Student: How does a binder grip a surface where greasy leucines lie among charged lysines? That is the problem on TRAF3-interacting protein 1-like from Gordionus sp. m RMFG-2023.

The target, possibly one domain: MAAVNFPQLDSWDMIIKRTHVTLGKIIKKPPLKPELLQKPPFRFLFDIIHEVITTTGFMQGLYTDKELTHGYYQDLPTKSLFLEKALICVIFTKGQTLRVNPLKILCGLEPERTNAFLQALGICLLEGYDSTTAVQRVLSGERPYLYNPVI

The starting 81-residue minibinder: ESEEMKKVSREFLKELDEALEKNPGDEEKNKKILNKYVARMNIEMVAEALIRLDKYGVLSEKLDEILMKRLAINMPEVRAQ

In silico complex, binder last:
């Protein structure tokens, strides 16, 4: 008999493996530890984005030098905007809808969706996507057509 | 502004905490509390509500929708300049 709950479709082992075989093929640090992937703190996500930009050039120009300094991020709105810019940039670059809410990430909710974002980022890097146009769209204030932080 | 928001935040979280401690599964009461404060919530009040409702396992789609609609209306960092 099926369970009454609506469990996550994929196991955490599968989700972590997908993040490792995509993003993990590109970046050397921070270590993509299973426990961090299951509850990613802001510093971990910041370090990932920082490493991606500095080692690959993907998303170059999306952030100022100050915005690429962890100490710049002192409150929820500022942290949320950092994650939003990266999220929207990946959505525009890949042409894929991602149902990821920056505030929920910061609250430690829906970590499987955060991993979906990291996996999409990793795919952009593995397949050599060009982020230049996406960066300019984000900086102009453009939003994805179906961007919806709720569902 | 800042002091009034601190007062509203304390009142909201006290009311929500008391309701969750007494009967976390009373969705109608939880919804009533959220609706009472939602027009005055800032991003931090929304975050604190999400954390508490999730901690008690009662962050339903309907309660989530109330909070997310607030963010969409008054989340200036997501609006284009």
């Amino acid at each position: 008999m099926a369970a009454v709950n609506f469990p996550q479709l994929d196991s955490w082992d599968m989700i972590i493996k997908r993040t490792h075989v995509t993003l993990g093929k590109i970046i050397k640090k921070p270590p993509l530890k299973p426990e961090l992937l299951q509850k990613p703190p802001f510093r971990f996500l910041f370090d990932i984005i920082h490493e991606v930009i500095t080692t690959t050039g993907f998303m170059q120009g999306l952030y100022t030098d100050k915005e690429l300094t962890h100490g710049y991020y002192q409150d929820l709105p500022t942290k949320s905007l950092f994650l939003e810019k990266a999220l929207i940039c990946v959505i525009f670059t890949k042409g894929q809808t991602l149902r990821v809410n920056p505030l929920k990430i910061l609250c430690g909710l829906e970590p499987e969706r955060t991993n979906a974002f990291l996996q999409a980022l990793g795919i952009c890097l593995l397949e050599g996507y060009d982020s230049t146009t996406a960066v300019q769209r984000v900086l102009s204030g453009e939003r994805p057509y179906l961007y919806n932080p709720v569902i | 502004e800042s002091e009034e928001m601190k007062k509203v935040s304390r009142e909201f979280l006290k009311e929500l905490d008391e309701a969750l401690e007494k009967n976390p599964g009373d969705e109608e009461k939880n919804k009533k509390i959220l609706n009472k404060y939602v027009a005055r919530m800032n991003i931090e009040m929304v975050a604190e509500a999400l954390i508490r409702l999730d901690k008690y396992g009662v962050l339903s789609e309907k309660l989530d929708e109330i909070l997310m609609k607030r963010l969409a209306i008054n989340m200036p960092e997501v609006r284009a300049q």

Tutor: It must cover hydrocarbon without stranding charges away from water. Every structure and outcome here is computed, not measured. Each step makes replacements in the parent, the best design so far.

Student: Binder E44 touches target L76, M68 touches target K104, and E77 grazes target L81. Is binding lower or higher after E44D+M68V+E77R?

Tutor: Lower, by prediction. No reliable pose emerges to explain why.

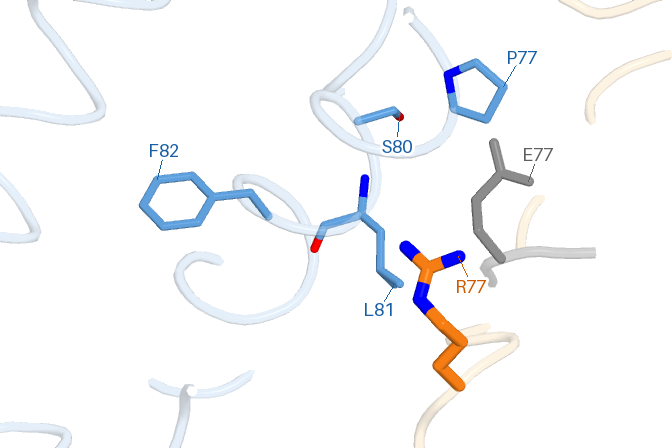
E77R overlaid on the parent's pose near target P77, S80, L81 and F82, with the old side chain gray, the new orange and the target blue. In every panel, a dashed line is a polar contact in that particular model; some don't hold up in repeat predictions, and the text doesn't count them.

Student: Does I43M+L71Y push affinity up or down? Both old residues touch target L103, and I43 also meets target L76 and P77.

Tutor: Sharply down, the model predicts. Without a dependable pose, neither replacement can be singled out.

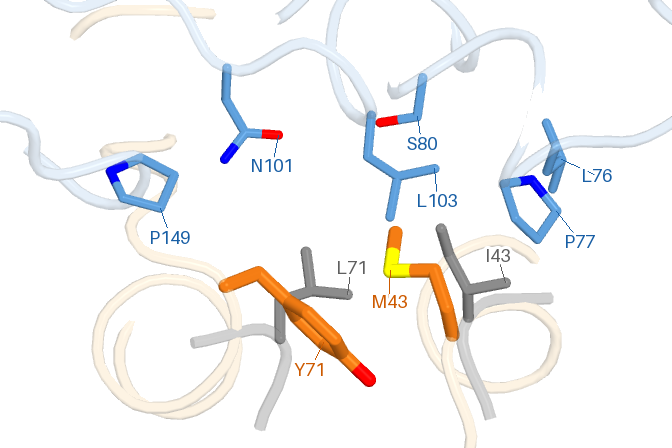
I43M+L71Y overlaid on the parent's pose near target L76, P77, N101 and L103.

Student: Suppose the parent acquires M68S+V78Y, changing residues that rest on target K104 and R143. Which way would binding move?

Tutor: Most likely far downward. The pose is uncertain, though serine may cover the lysine's hydrocarbon stem poorly.

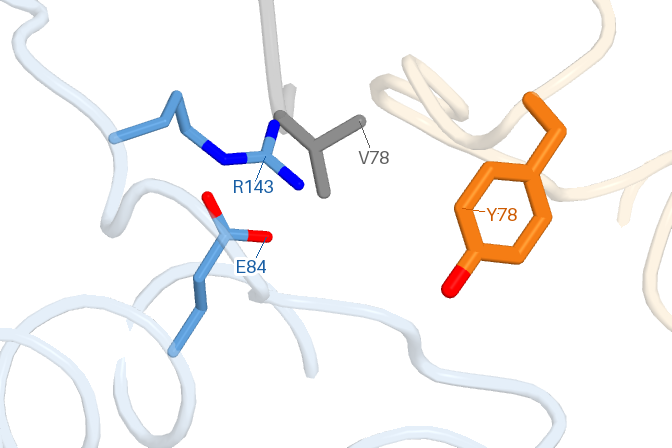
V78Y overlaid on the parent's pose near target E84 and R143.

Student: Is binding lower or higher after D54E+M68I, where the old residues meet target L109 and K104?

Tutor: Predicted lower, with no trustworthy pose. Three losses now involve M68, hinting that its long, unbranched chain matters, but it never changes alone.

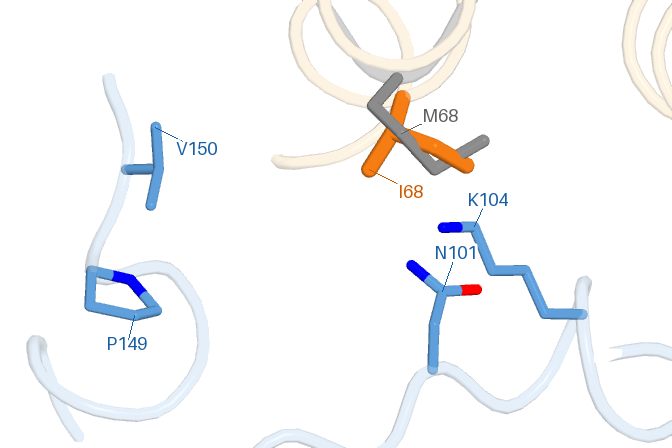
M68I beside target N101, K104, P149 and V150.

Student: Binder V46 and L50 share target L103, and L50 also reaches target K104 and C107. Your opinion on V46F+L50M: up or down?

Tutor: Far down in computed affinity. Phenylalanine might crowd the leucine, but no firm pose confirms that.

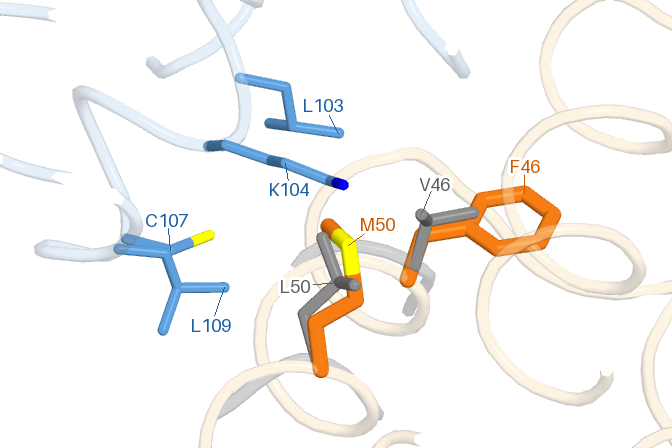
V46F+L50M beside target L103, K104, C107 and L109.

Student: Binder E65 has no steady contact, while V78 leans on target R143. Where would E65S+V78L take binding?

Tutor: Upward, the prediction says, so both carry forward. The pose shifts, but neither new residue holds the target steadily, leaving the gain unexplained.

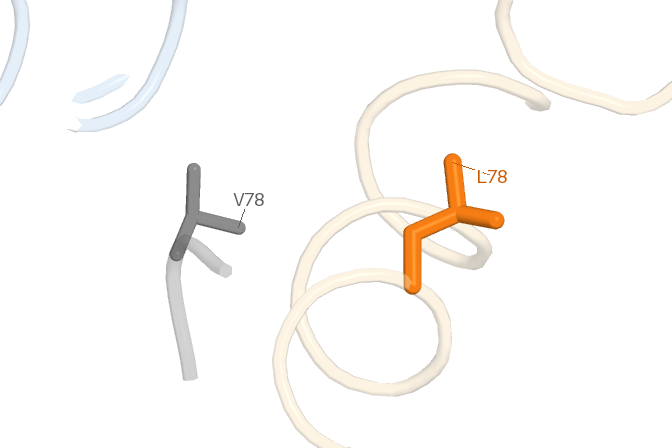
V78L, with the old binder overlaid on the new pose.

Student: Is binding lower or higher after G25N+I43M? Loop residue G25 has no lasting contact, and I43 now touches target P77 and L103.

Tutor: Higher, as modelled, and both join the parent. M43 also reaches target L76 and S80, and binder A72 meets target I151. Flexible methionine may fit the shifted pose better, though G25N could contribute.

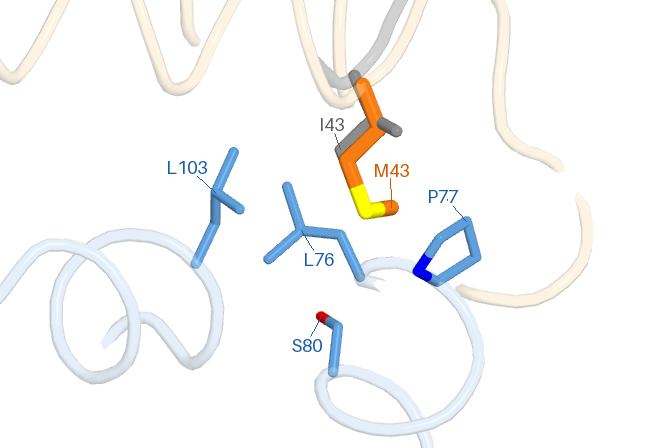
I43M beside target L76, P77, S80 and L103.

Student: Does M5Q+R40K+L71Y push affinity up or down? Only L71, on helix 4, has a steady partner, target L103.

Tutor: Strongly up in the prediction, and all three are kept. Y71 spans target N101, P102 and L103. The pose shifts, bringing binder M68 onto target N101 and M75 onto target S80 and L81, while binder R79 leaves the like-charged target R143. The broad ring plausibly helps, although it is not isolated. M43 and Y71 fare badly together in step two, so background seems to matter.

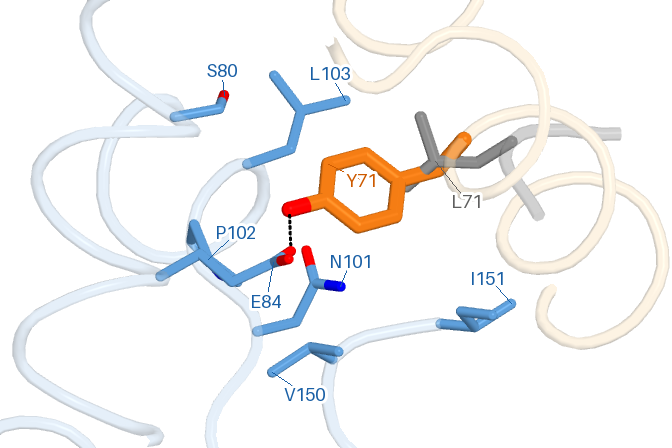
L71Y beside target N101, P102 and L103.

Student: Is binding lower or higher after Y71L+E77D+R79K? Y71 covers that three-residue stretch, while E77 and R79 brush target L81 and L139.

Tutor: Predicted lower. L71 keeps only target L103, and those added M68 and M75 contacts vanish. D77 and K79 still only brush their partners, suggesting the missing ring is responsible.

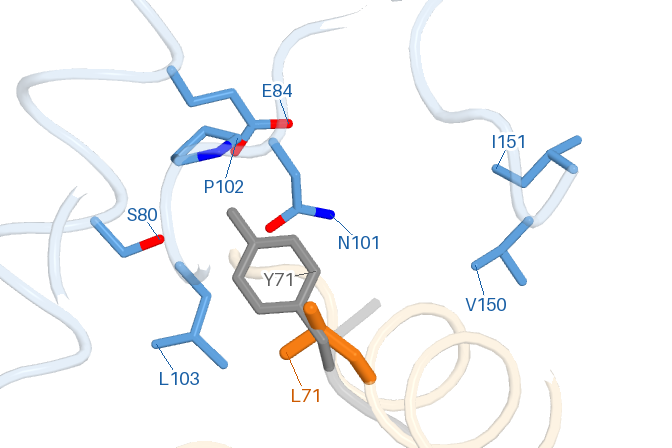
Y71L beside target N101, P102 and L103.

Student: And K69R+Y71L, up or down? K69 lacks a steady partner, and Y71 again starts on target N101, P102 and L103.

Tutor: Far down, as computed. The pose shifts, R69 finds no stable contact, and the same contacts disappear. That strengthens the case for tyrosine without explaining the larger drop.

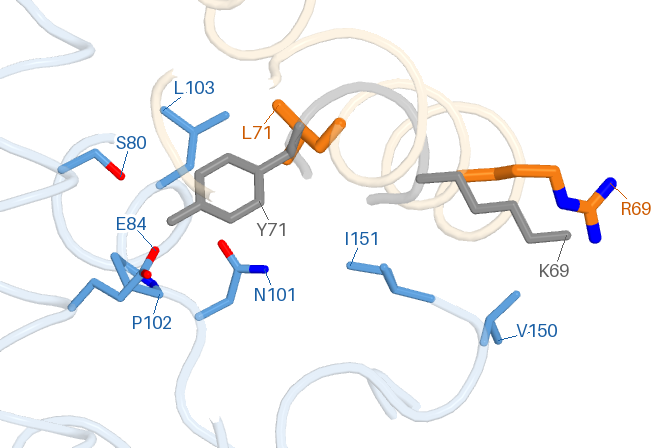
K69R+Y71L with target N101, P102 and L103.

Student: M43 lies against target L76, P77 and L103, while A72 now lacks a steady contact. If the parent acquires M43H+A72G, where does binding go?

Tutor: Far downward, most likely, with no reliable pose. Polar histidine may suit that greasy patch poorly, and glycine may loosen helix 4.

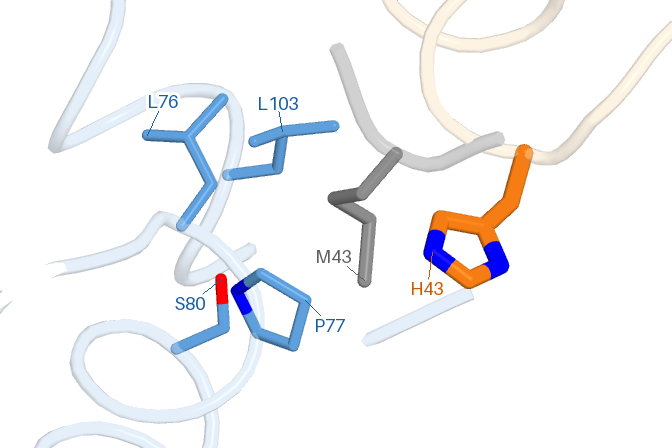
M43H overlaid on the parent's pose near target L76, P77, S80 and L103.

Student: Binder D64 forms a salt bridge with target K104, while E77 and A80 graze target L81 and L139. Is binding lower or higher after D64G+E77R+A80H?

Tutor: Much lower, by prediction. The binder sits differently: H80 meets target Y147, R77 skims target Y147 and P149, and G64 skims target C107 and L109. Losing the charge pair is one plausible cause.

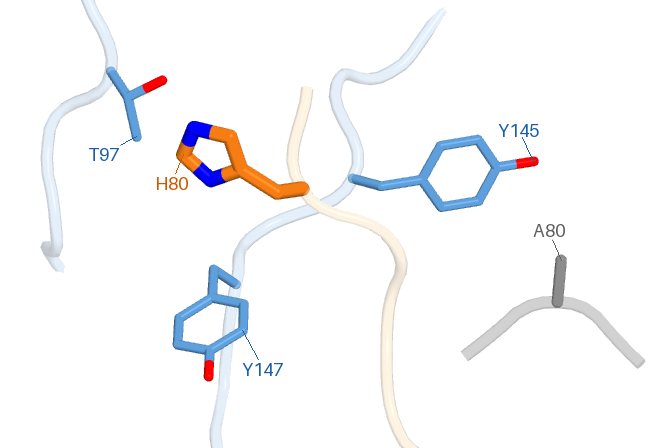
A80H near target T97, Y145 and Y147, with the old binder overlaid on the new pose.

Student: Does A72Q+P76N+A80S push affinity up or down? Loop residue P76 rests on target P77 and L81; the other two make little contact.

Tutor: Steeply down in the model, with the pose unresolved. Proline's rigid, nonpolar ring may both shape the loop and cover that patch.

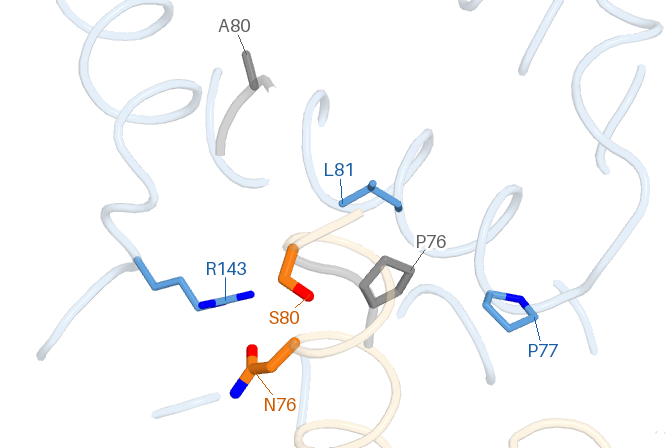
P76N+A80S overlaid on the parent's pose near target P77, L81 and R143.

Student: Where would I51V+D54T+A80E move binding? I51 touches target C107, D54 touches target L109, and A80 grazes target L139.

Tutor: Probably nowhere; the prediction stays flat and the parent stands. The pose shifts and E80 has no steady partner, but V51 and T54 preserve their contacts, suggesting a tolerant edge.

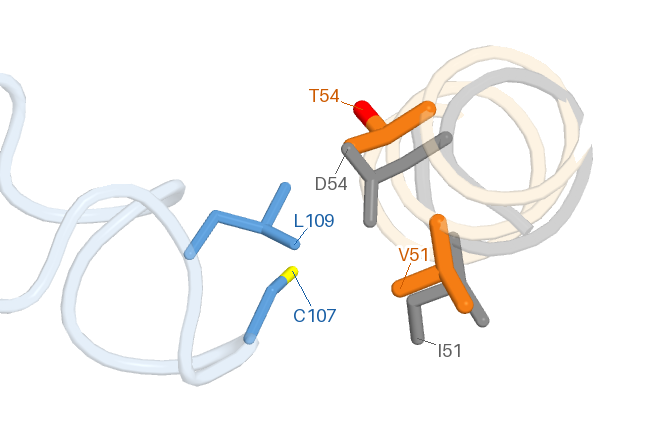
I51V+D54T beside target C107 and L109.

Student: Is binding lower or higher after M43W+A72G? M43 starts on target L76, P77 and L103, with A72 free.

Tutor: Predicted much lower. In a different pose, W43 meets target L103, K104 and L109. Tryptophan may be too bulky for the original spot, though glycine again clouds the comparison.

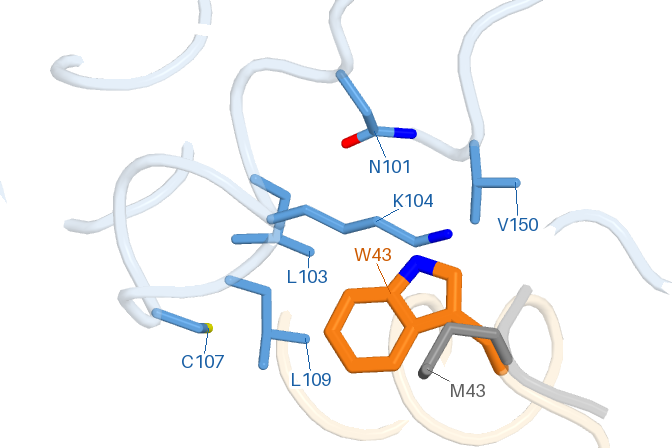
M43W near target L103, K104 and L109, with the old binder overlaid on the new pose.

Student: M43F+V46Y changes that same methionine and the valine on target L103. Up or down?

Tutor: Far down, as modelled. F43 touches target L76, P77 and S80 but loses L103, which Y46 still meets. The pose shifts, parting binder A47 from target L103 and M68 from target K104. Two rings may wedge the helix out of place.

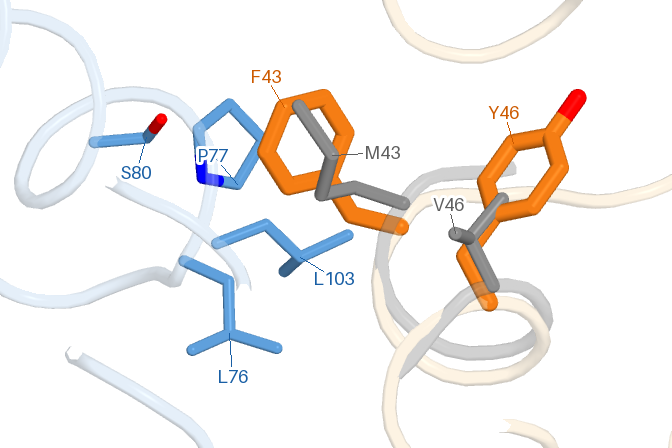
M43F+V46Y beside target L76, P77, S80 and L103.

Student: Which design comes out best?

Tutor: The one carrying M5Q+G25N+R40K+I43M+E65S+L71Y+V78L. It is predicted to bind far better than the start, with a confidently modelled interface.

Its sequence: ESEEQKKVSREFLKELDEALEKNPNDEEKNKKILNKYVAKMNMEMVAEALIRLDKYGVLSEKLDSILMKRYAINMPELRAQ

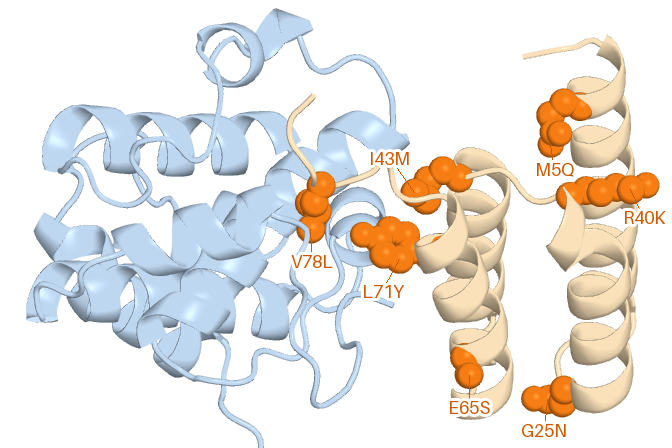
The final complex, with the target pale blue, the binder pale orange and side chains that differ from the start as orange spheres.

Student: So what does this target want?

Tutor: The predictions favor a close nonpolar fit around target L103: flexible M43, compact V46 and A47, aliphatic L50, and aromatic Y71 extending over target N101 and P102. Target K104 appears to want both its chemistries served, with acidic D64 pairing its charge and long M68 lying alongside. In the binder's loop, nonpolar M75, P76 and L78 gather around target L81.

Positions 51 and 54 seem to accept modest changes. The predictions discourage rings at 43 and 46, shorter chains at 68, leucine in place of Y71, glycine in helix 4, and losing D64 or P76. Because replacements always come in groups, each of these preferences remains an inference.